Edits to a nanobody against a DUF6265 domain-containing protein

The target was the DUF6265 domain-containing protein of Flavilitoribacter nigricans.

Target sequence: MSRSERQRIGSMKYPHQKQTGLKNGVLATARPGWSGSEWCWKFSLLIWLGLFLSCSAAKTERLDFLTGTWKVSGKEQYEVWEKNGKRGFRGYAYRGTGAEQQITERLEIRLRNGRLVYEATVPDQNEGATIRFSLNEALTDRFSFENAQHDFPKKIQYRLLTADRIEVTVLGEAGKGFSYIQERE

Starting nanobody, numbered sequentially along the chain: QVQLQESGGGLVQAGGSLRLSCAAAGRPISSYDVGWFRQAPGKEREFVGTMSGLDGFTYYADSVKGRFIISRDNAKNTVYLQMNSLKPEDTAVYYCAAKDSGRFFGGRYDYWGQGTQVTVSS

Modelled complex:
């Protein structure tokens, strides 16, 4: 009886400060790259409606690899992404199997004001508020979604290793954090 | 699935140190984010710190940062809370709790220990 009451008792608040620690600090070198925004502005408004739709699709298409189901290596934890129209992706994370599945995060990536934004909602964290992370478009070797105002994480990064393997890196203050591998199911 | 049991609580003088243990049974403790929480009489339970199951990264509440250290011994299936420079306001029942590992340390912790009392005398 008291066990279930203990399980309902959880921290409603996170402190503002974070512990910093250096993770295995291999960041892939930035590749000379492409930027969807540079392509968008070079088009004159020949077909202004069609150009806006094409520009949005080009920005989101860079993340098409993310669609599908990804399993955290060595764990029964999953992240699912699917396209949500031409302007983004909808996803969720869950743990467990069958009827005992528990959604742990609700996720979206959407275009906001010409920039891709990663949005996460974690039940029982931040009073259920959605936290937003904007894509750092200066990086070409990974997709780094950043929010300097959030205490932890400040960055969530996806790096494509192979068609079926991605590295997720989670960083806080002073670039400290951790990484893990997800494999396509 | 995982059962947690805290130990190591007791009475300690202000400025002293104490190490709590959170022993796990049933599943490897390294599969979980393991958090420490505390509840003082008449107060709501508060977050103390957590260790990521994904790679062992630790994160602490401001009130304990620099004084408390979380560590893990996978061979003993145990997570520790080393508490240094203890103050009377650290007096509380301390709980360890576990949830599946993730990129956020908040959310619901599904597995809880029974708690161990820590009393810091002035």
């Amino acid at each position: 009886m008291s066990r279930s009451e203990r399980q309902r008792i959880g921290s409603m608040k996170y402190p503002h400060q974070k512990q910093t620690g250096l993770k295995n600090g291999v960041l892939a070198t930035a590749r000379p790259g492409w930027s969807g925004s540079e392509w968008c502005w070079k088009f004159s408004l020949l077909i202004w409606l069609g150009l806006f739709l094409s520009c949005s699709a080009a920005k989101t298409e860079r993340l098409d690899f993310l669609t599908g189901t990804w399993k955290v290596s060595g764990k029964e934890q999953y992240e699912v992404w699917e396209k949500n129209g031409k302007r983004g992706f909808r996803g969720y994370a869950y743990r467990g199997t069958g009827a005992e599945q528990q959604i742990t995060e609700r996720l979206e990536i959407r275009l906001r004001n010409g920039r891709l934004v990663y949005e996460a909602t974690v039940p029982d964290q931040n009073e259920g508020a959605t936290i937003r992370f904007s894509l750092n478009e200066a990086l070409t070797d990974r997709f780094s979604f950043e929010n300097a105002q959030h205490d932890f994480p400040k960055k969530i990064q996806y790096r494509l290793l192979t068609a079926d393997r991605i590295e997720v890196t989670v960083l806080g203050e002073a670039g400290k954090g951790f990484s893990y591998i997800q494999e396509r199911e | 699935q995982v059962q947690l049991q805290e130990s190591g609580g007791g009475l300690v003088q202000a400025g002293g140190s104490l190490r709590l243990s959170c022993a796990a049974a049933g599943r490897p403790i390294s599969s979980y984010d393991v958090g420490w929480f505390r509840q003082a009489p008449g107060k709501e339970r508060e977050f103390v710190g957590t260790m990521s199951g994904l790679d062992g990264f630790t994160y602490y509440a401001d009130s304990v940062k620099g004084r408390f250290i979380i560590s893990r011994d996978n061979a003993k299936n145990t997570v520790y809370l080393q508490m240094n420079s203890l103050k009377p306001e650290d007096t509380a029942v301390y709980y360890c709790a576990a949830k599946d590992s993730g990129r956020f340390f908040g959310g619901r912790y599904d597995y809880w220990g029974q708690g161990t009392q820590v009393t810091v005398s002035s």

Every structure and binding effect described here was predicted by computation, and none was measured.

With S31→A, S52→T, D55→T and R103→F in place, the binder was predicted to fall far below the baseline (the best design so far, initially the starting nanobody). No reliable pose emerged. In CDR3, R103 had formed a salt bridge with target E79 and hydrogen bonds to target Y118, Y158, Y180 and Q182. A phenylalanine side chain can make neither, a plausible cause, although the edits were not separated.

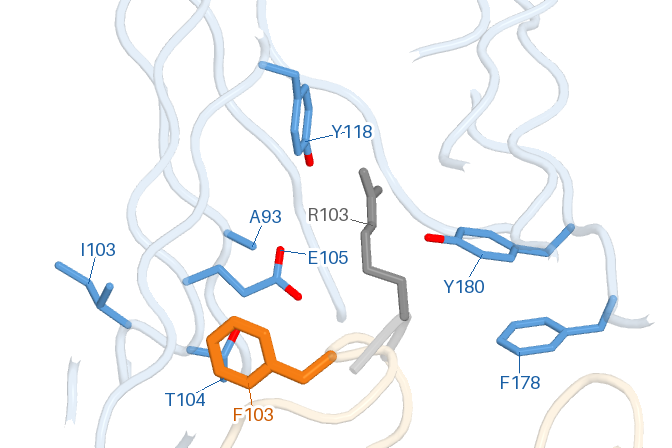
R103→F near target E105, Y118 and Y180, with the old side chain in gray, the new one in orange and target residues in blue. Here and below, any dashes link polar atoms that lie close in one sampled model; a bond that most other predictions lack is treated as absent in the text.

According to the model, D100→E, F104→S, G107→K and R108→T, all in CDR3, greatly diminished binding and left the pose uncertain. F104 had lain against target E105, A120, V122, F133, H150 and P153. Serine is too small and polar to fill that largely nonpolar site, which may have contributed.

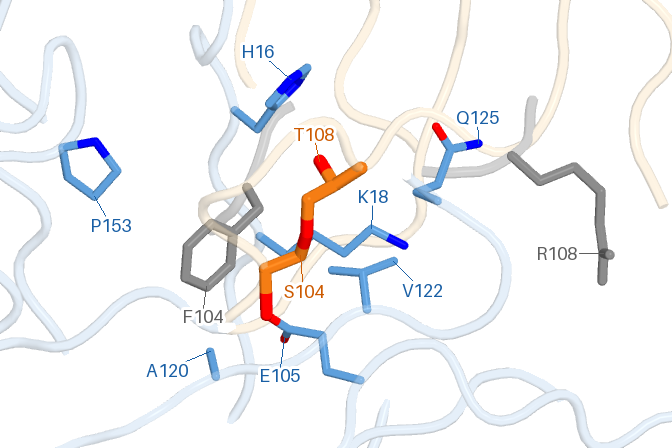
F104→S and R108→T with target E105, A120, V122, Q125 and P153.

The combination of G53→R, D100→G, S101→A and F105→I probably made no real difference to predicted affinity. The binder adopted another pose, without the D100 salt bridge to target R95 or the S101 backbone hydrogen bond to target Q77. Whereas F105 had rested on target F152, I105 met target I156 and hydrogen-bonded through its backbone to target E105, perhaps compensating. The edits were not kept.

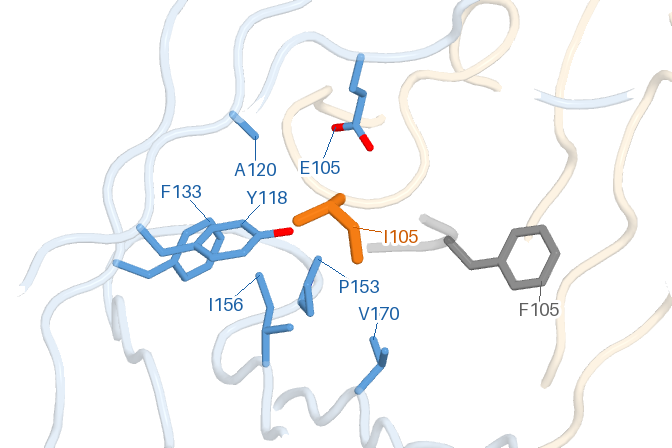
F105→I among target E105, F133, P153 and I156.

The R108→K variant was expected to bind about as well as the baseline. Arginine had only grazed target Q102 and D124, and lysine lay against D124 in a shifted pose. The exchange preserved the positive charge, which may explain the parity, and it was not retained.

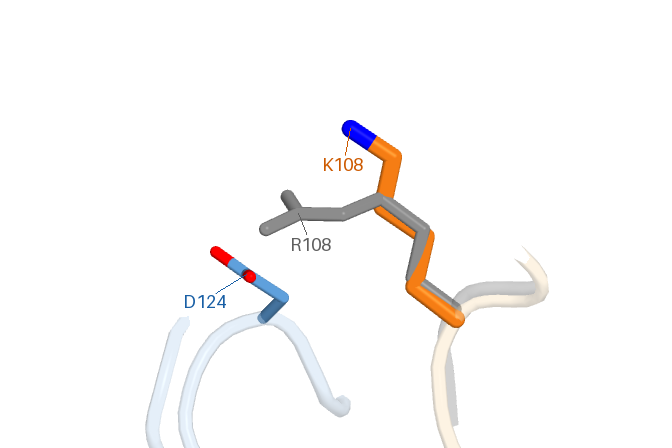
R108→K beside target D124.

For G53→N, L54→Y, Y59→F and S101→L, the computed result was a large loss, with no dependable pose. In CDR2, L54 had contacted target K75, F178 and Y180, and Y59 had hydrogen-bonded to target D151. Phenylalanine lacks the hydroxyl for that bond, and the other three edits added bulk, so no single cause could be assigned.

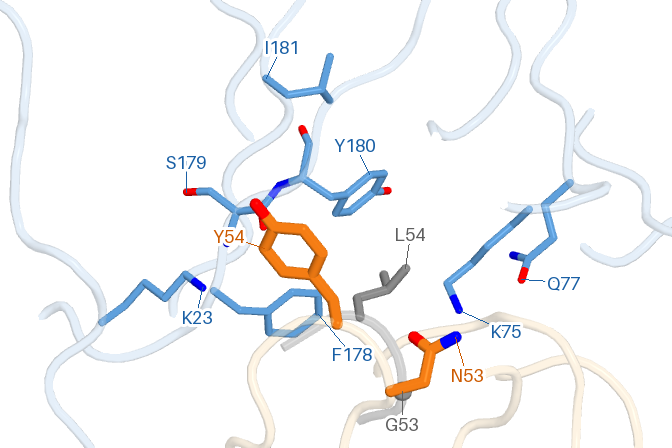
L54→Y and G53→N near target K75, Q77, F178 and Y180.

Predicted binding with D100→G alone improved, and this design became the baseline. The pose shifted, and the salt bridge to target R95 gave way to a faint contact. The contacts did not explain the gain, though glycine may have let CDR3 settle more favorably.

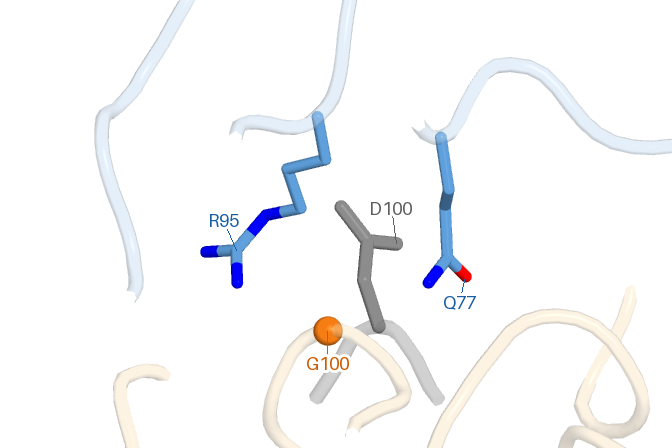
D100→G with target Q77 and R95.

Carrying D55→R, G100→S, R103→E and F105→D, the binder greatly underperformed the baseline in the prediction. It docked differently, with E103 paired to target R132 and D105 away from target F152. R55, in place of an aspartate that had touched target F178, took over the salt bridge to target E79. That site thus seemed to attract a positive charge, but the rearranged interface was a poor substitute.

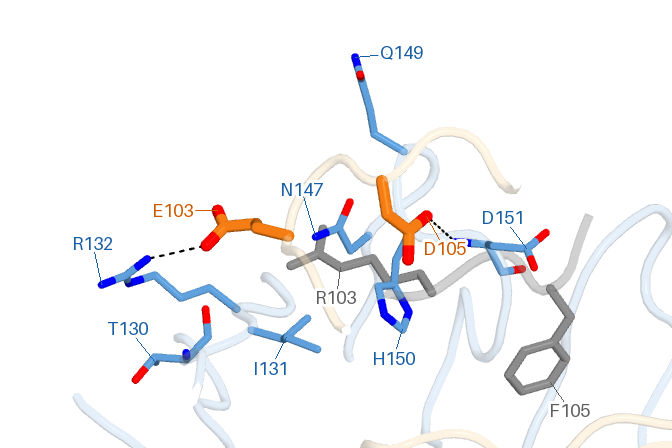
R103→E and F105→D near target R132, N147, H150 and D151.

The model indicated that R103→K likely enhanced binding, and the edit was carried forward. In a shifted pose, lysine gave up arginine's hydrogen bonds to three target tyrosines and Q182. It kept the salt bridge to target E79 and the contact with V170, while adding a salt bridge and backbone hydrogen bond to target E105 and packing against I156. Pairing one compact charged group with two glutamates apparently outweighed the lost network.

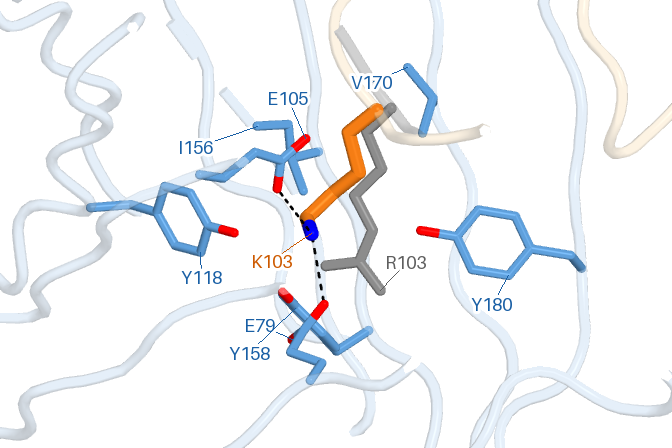
R103→K among target E79, E105, Y118, I156 and V170.

The CDR1 edit S31→T probably left computed affinity unchanged and was not kept. Serine had brushed target Q77, and threonine brushed target K75 instead. The pose shifted and binder F104 picked up target V122, but the extra methyl group found little to bury against.

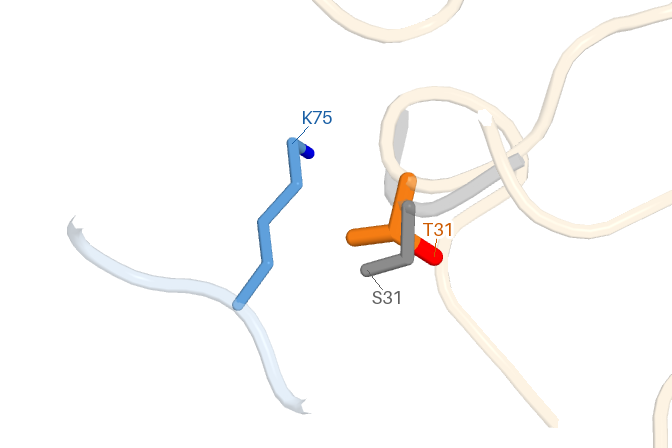
S31→T beside target K75.

The R108→E variant was predicted to bind worse than the baseline. Here R108 had lain against target R6 and shared a backbone hydrogen bond with target P123. Glutamate moved that bond to target D124 and brought its negative charge close to the aspartate. Since lysine had been tolerated earlier, charge repulsion was a reasonable explanation.

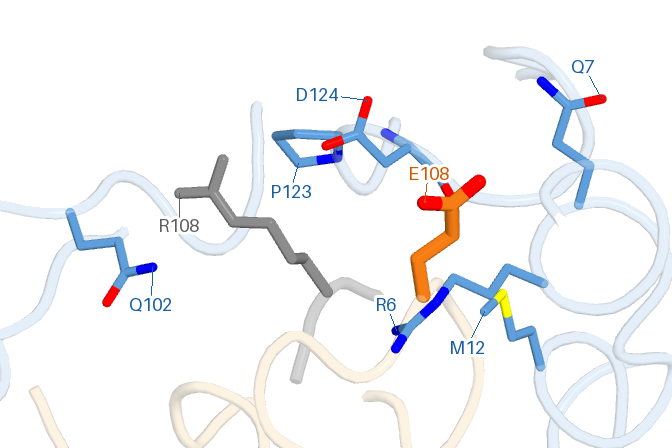
R108→E near target R6, P123 and D124.

For G106→P in CDR3, the modelled result was parity with the baseline, which was retained. Slight contacts with target G10, Y14 and V122 were exchanged for one with Q125. Binder S101 gained a hydrogen bond to target Q77, F104 reached target V122, and R108 formed a salt bridge with target D124, all without net benefit.

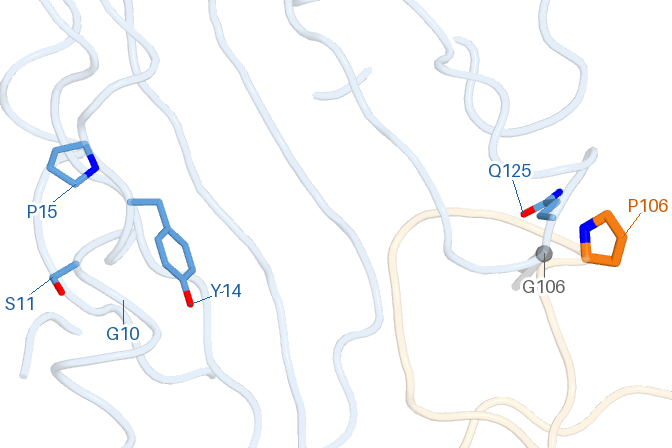
G106→P near target G10, Y14 and Q125.

Predicted binding with Y109→L worsened sharply. This CDR3 tyrosine had made only marginal contact with target R6, and leucine made no consistent contact. The pose shifted, and binder D110 lost its hydrogen bond to target Q102. These small changes hardly accounted for the loss, so the ring may have been supporting the loop's shape.

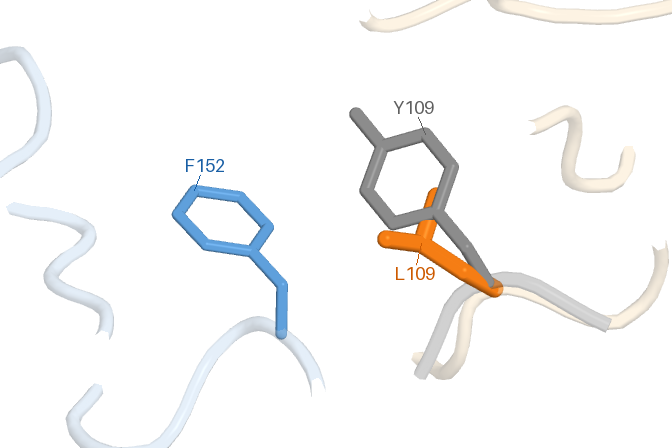
Y109→L with target F152.

With G53→M, Y59→H, F104→V and Y109→T, the binder was computed to fall well short of the baseline and had no trustworthy pose. G53 had made a backbone hydrogen bond to target K75, Y59 had rested on target F152, and F104 had filled the site around target A120, F133, P153 and I156. Valine would probably underfill that site, but the loss of Y109 or either CDR2 edit could also have been responsible.

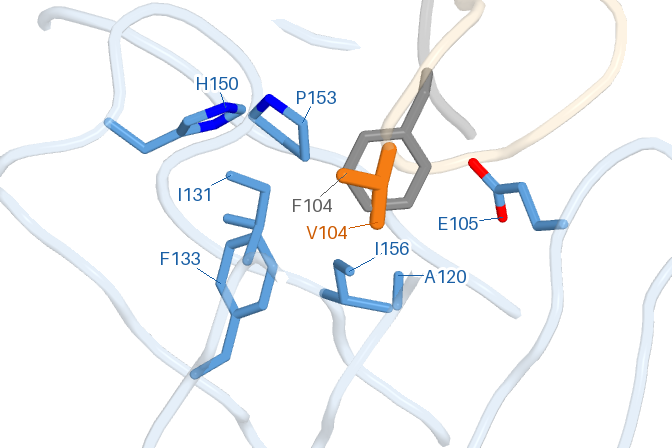
F104→V among target A120, F133, H150, P153 and I156.

By the model's account, G102→E greatly weakened binding. This CDR3 glycine had lightly touched target Q77, E105 and F178, whereas glutamate only skimmed target R95 and T104 in a different pose. A larger, negative side chain was presumably hard to accommodate so near target E105.

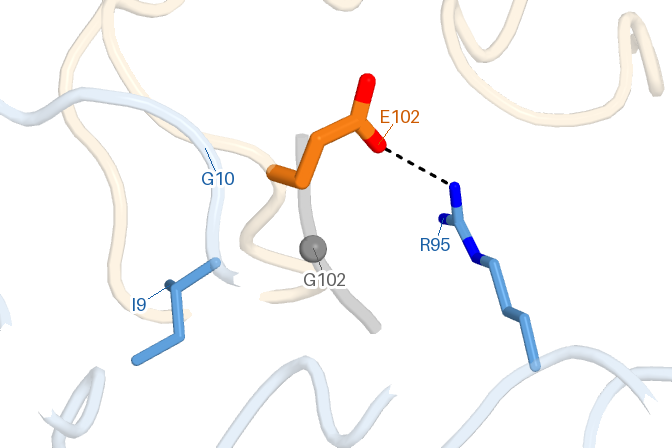
G102→E near target I9, G10 and R95.

The CDR2 edits L54→F, D55→G, G56→P and F57→Y gave a probable gain in predicted affinity and together entered the baseline. F54 kept leucine's contacts with target K75, F178 and Y180 and also reached V72. Y57 preserved the packing on target F152 and K176 through F178. G55 and P56 made no lasting contact but may have reshaped the turn. As the pose shifted, the backbone hydrogen bond to target K75 passed from binder G53 to S31, Y59 gained a hydrogen bond to target D151, and D110 lost its bond to target Q102. No one edit could be credited.

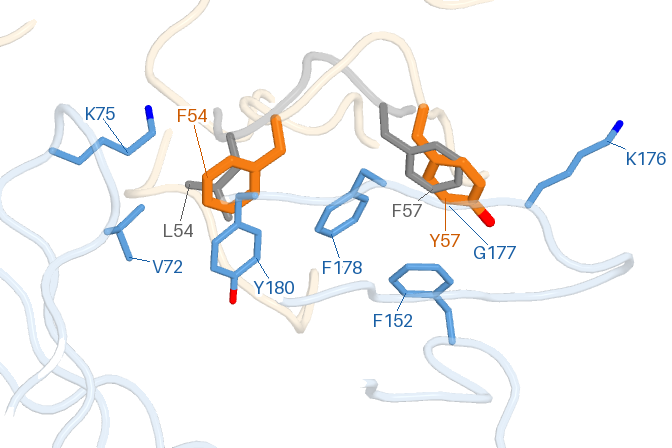
F57→Y and L54→F against target V72, K75, F152, F178 and Y180.

The Y59→K variant was expected to bind worse than the baseline. Tyrosine had hydrogen-bonded to target D151 and packed against both D151 and F152, whereas lysine offered only a salt bridge to D151. Binder F105 also left target F178, and D110 lost a salt bridge to target R95. The new ion pair seemingly could not replace a ring that supplied both packing and a polar bond.

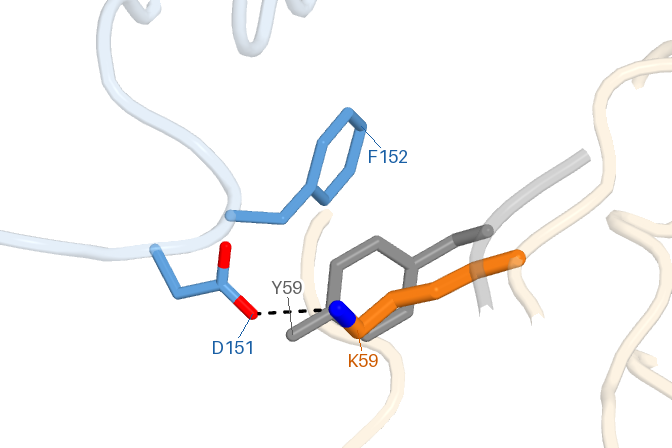
Y59→K beside target D151 and F152.

For F54→I, the prediction was a large loss relative to the baseline. Isoleucine still touched target F178 and Y180 but no longer reached V72 or K75. The pose shifted, and binder S31 lost its backbone hydrogen bond to target K75. Because leucine had reached K75, isoleucine's branching near the backbone may have mattered as well as its smaller size.

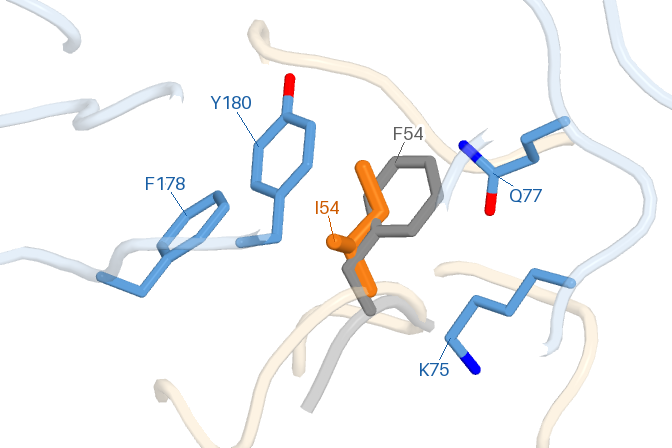
F54→I near target K75, Q77, F178 and Y180.

The best design overall carried L54→F, D55→G, G56→P, F57→Y, D100→G and R103→K. It was predicted to bind far better than the starting nanobody, through a confidently modelled interface.

Final sequence: QVQLQESGGGLVQAGGSLRLSCAAAGRPISSYDVGWFRQAPGKEREFVGTMSGFGPYTYYADSVKGRFIISRDNAKNTVYLQMNSLKPEDTAVYYCAAKGSGKFFGGRYDYWGQGTQVTVSS

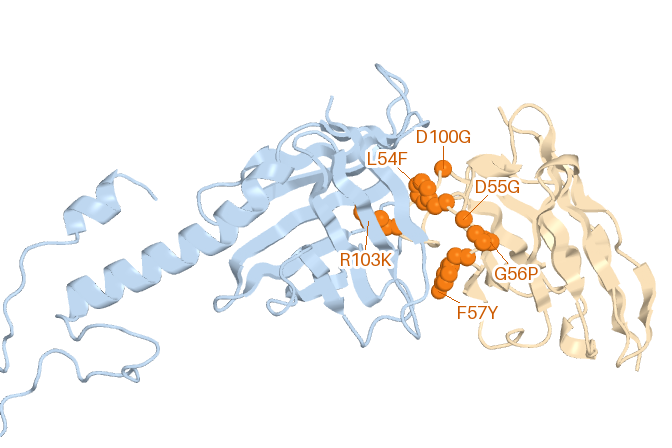
The final complex, with the target in pale blue, the binder in pale orange and side chains that differ from the start as orange spheres.

The predictions favored a binder that combined a well-placed positive charge with aromatic packing from CDR2 and CDR3. Lysine at binder position 103 suited target E79 and E105 better than arginine. Beside it, F104 covered target A120, V122, F133, P153 and I156, and F105 lay on target F152 and F178, although neither was tested alone. In CDR2, the favored arrangement had phenylalanine at 54 spanning target V72, K75, F178 and Y180, an aromatic ring at 57 over target F152 and K176 through F178, and tyrosine at 59 against target D151 and F152. Glycine was preferred to aspartate at 100, with binder D110 pairing with target R95 in the final design.

The predictions argued against glutamate at binder positions 102 and 108, near the target's acidic residues, and against isoleucine at 54, lysine at 59 and leucine at 109. Designs that removed the positive charge at 103 or shrank F104 also fared poorly, though always alongside other edits. An added salt bridge did not by itself ensure a predicted gain.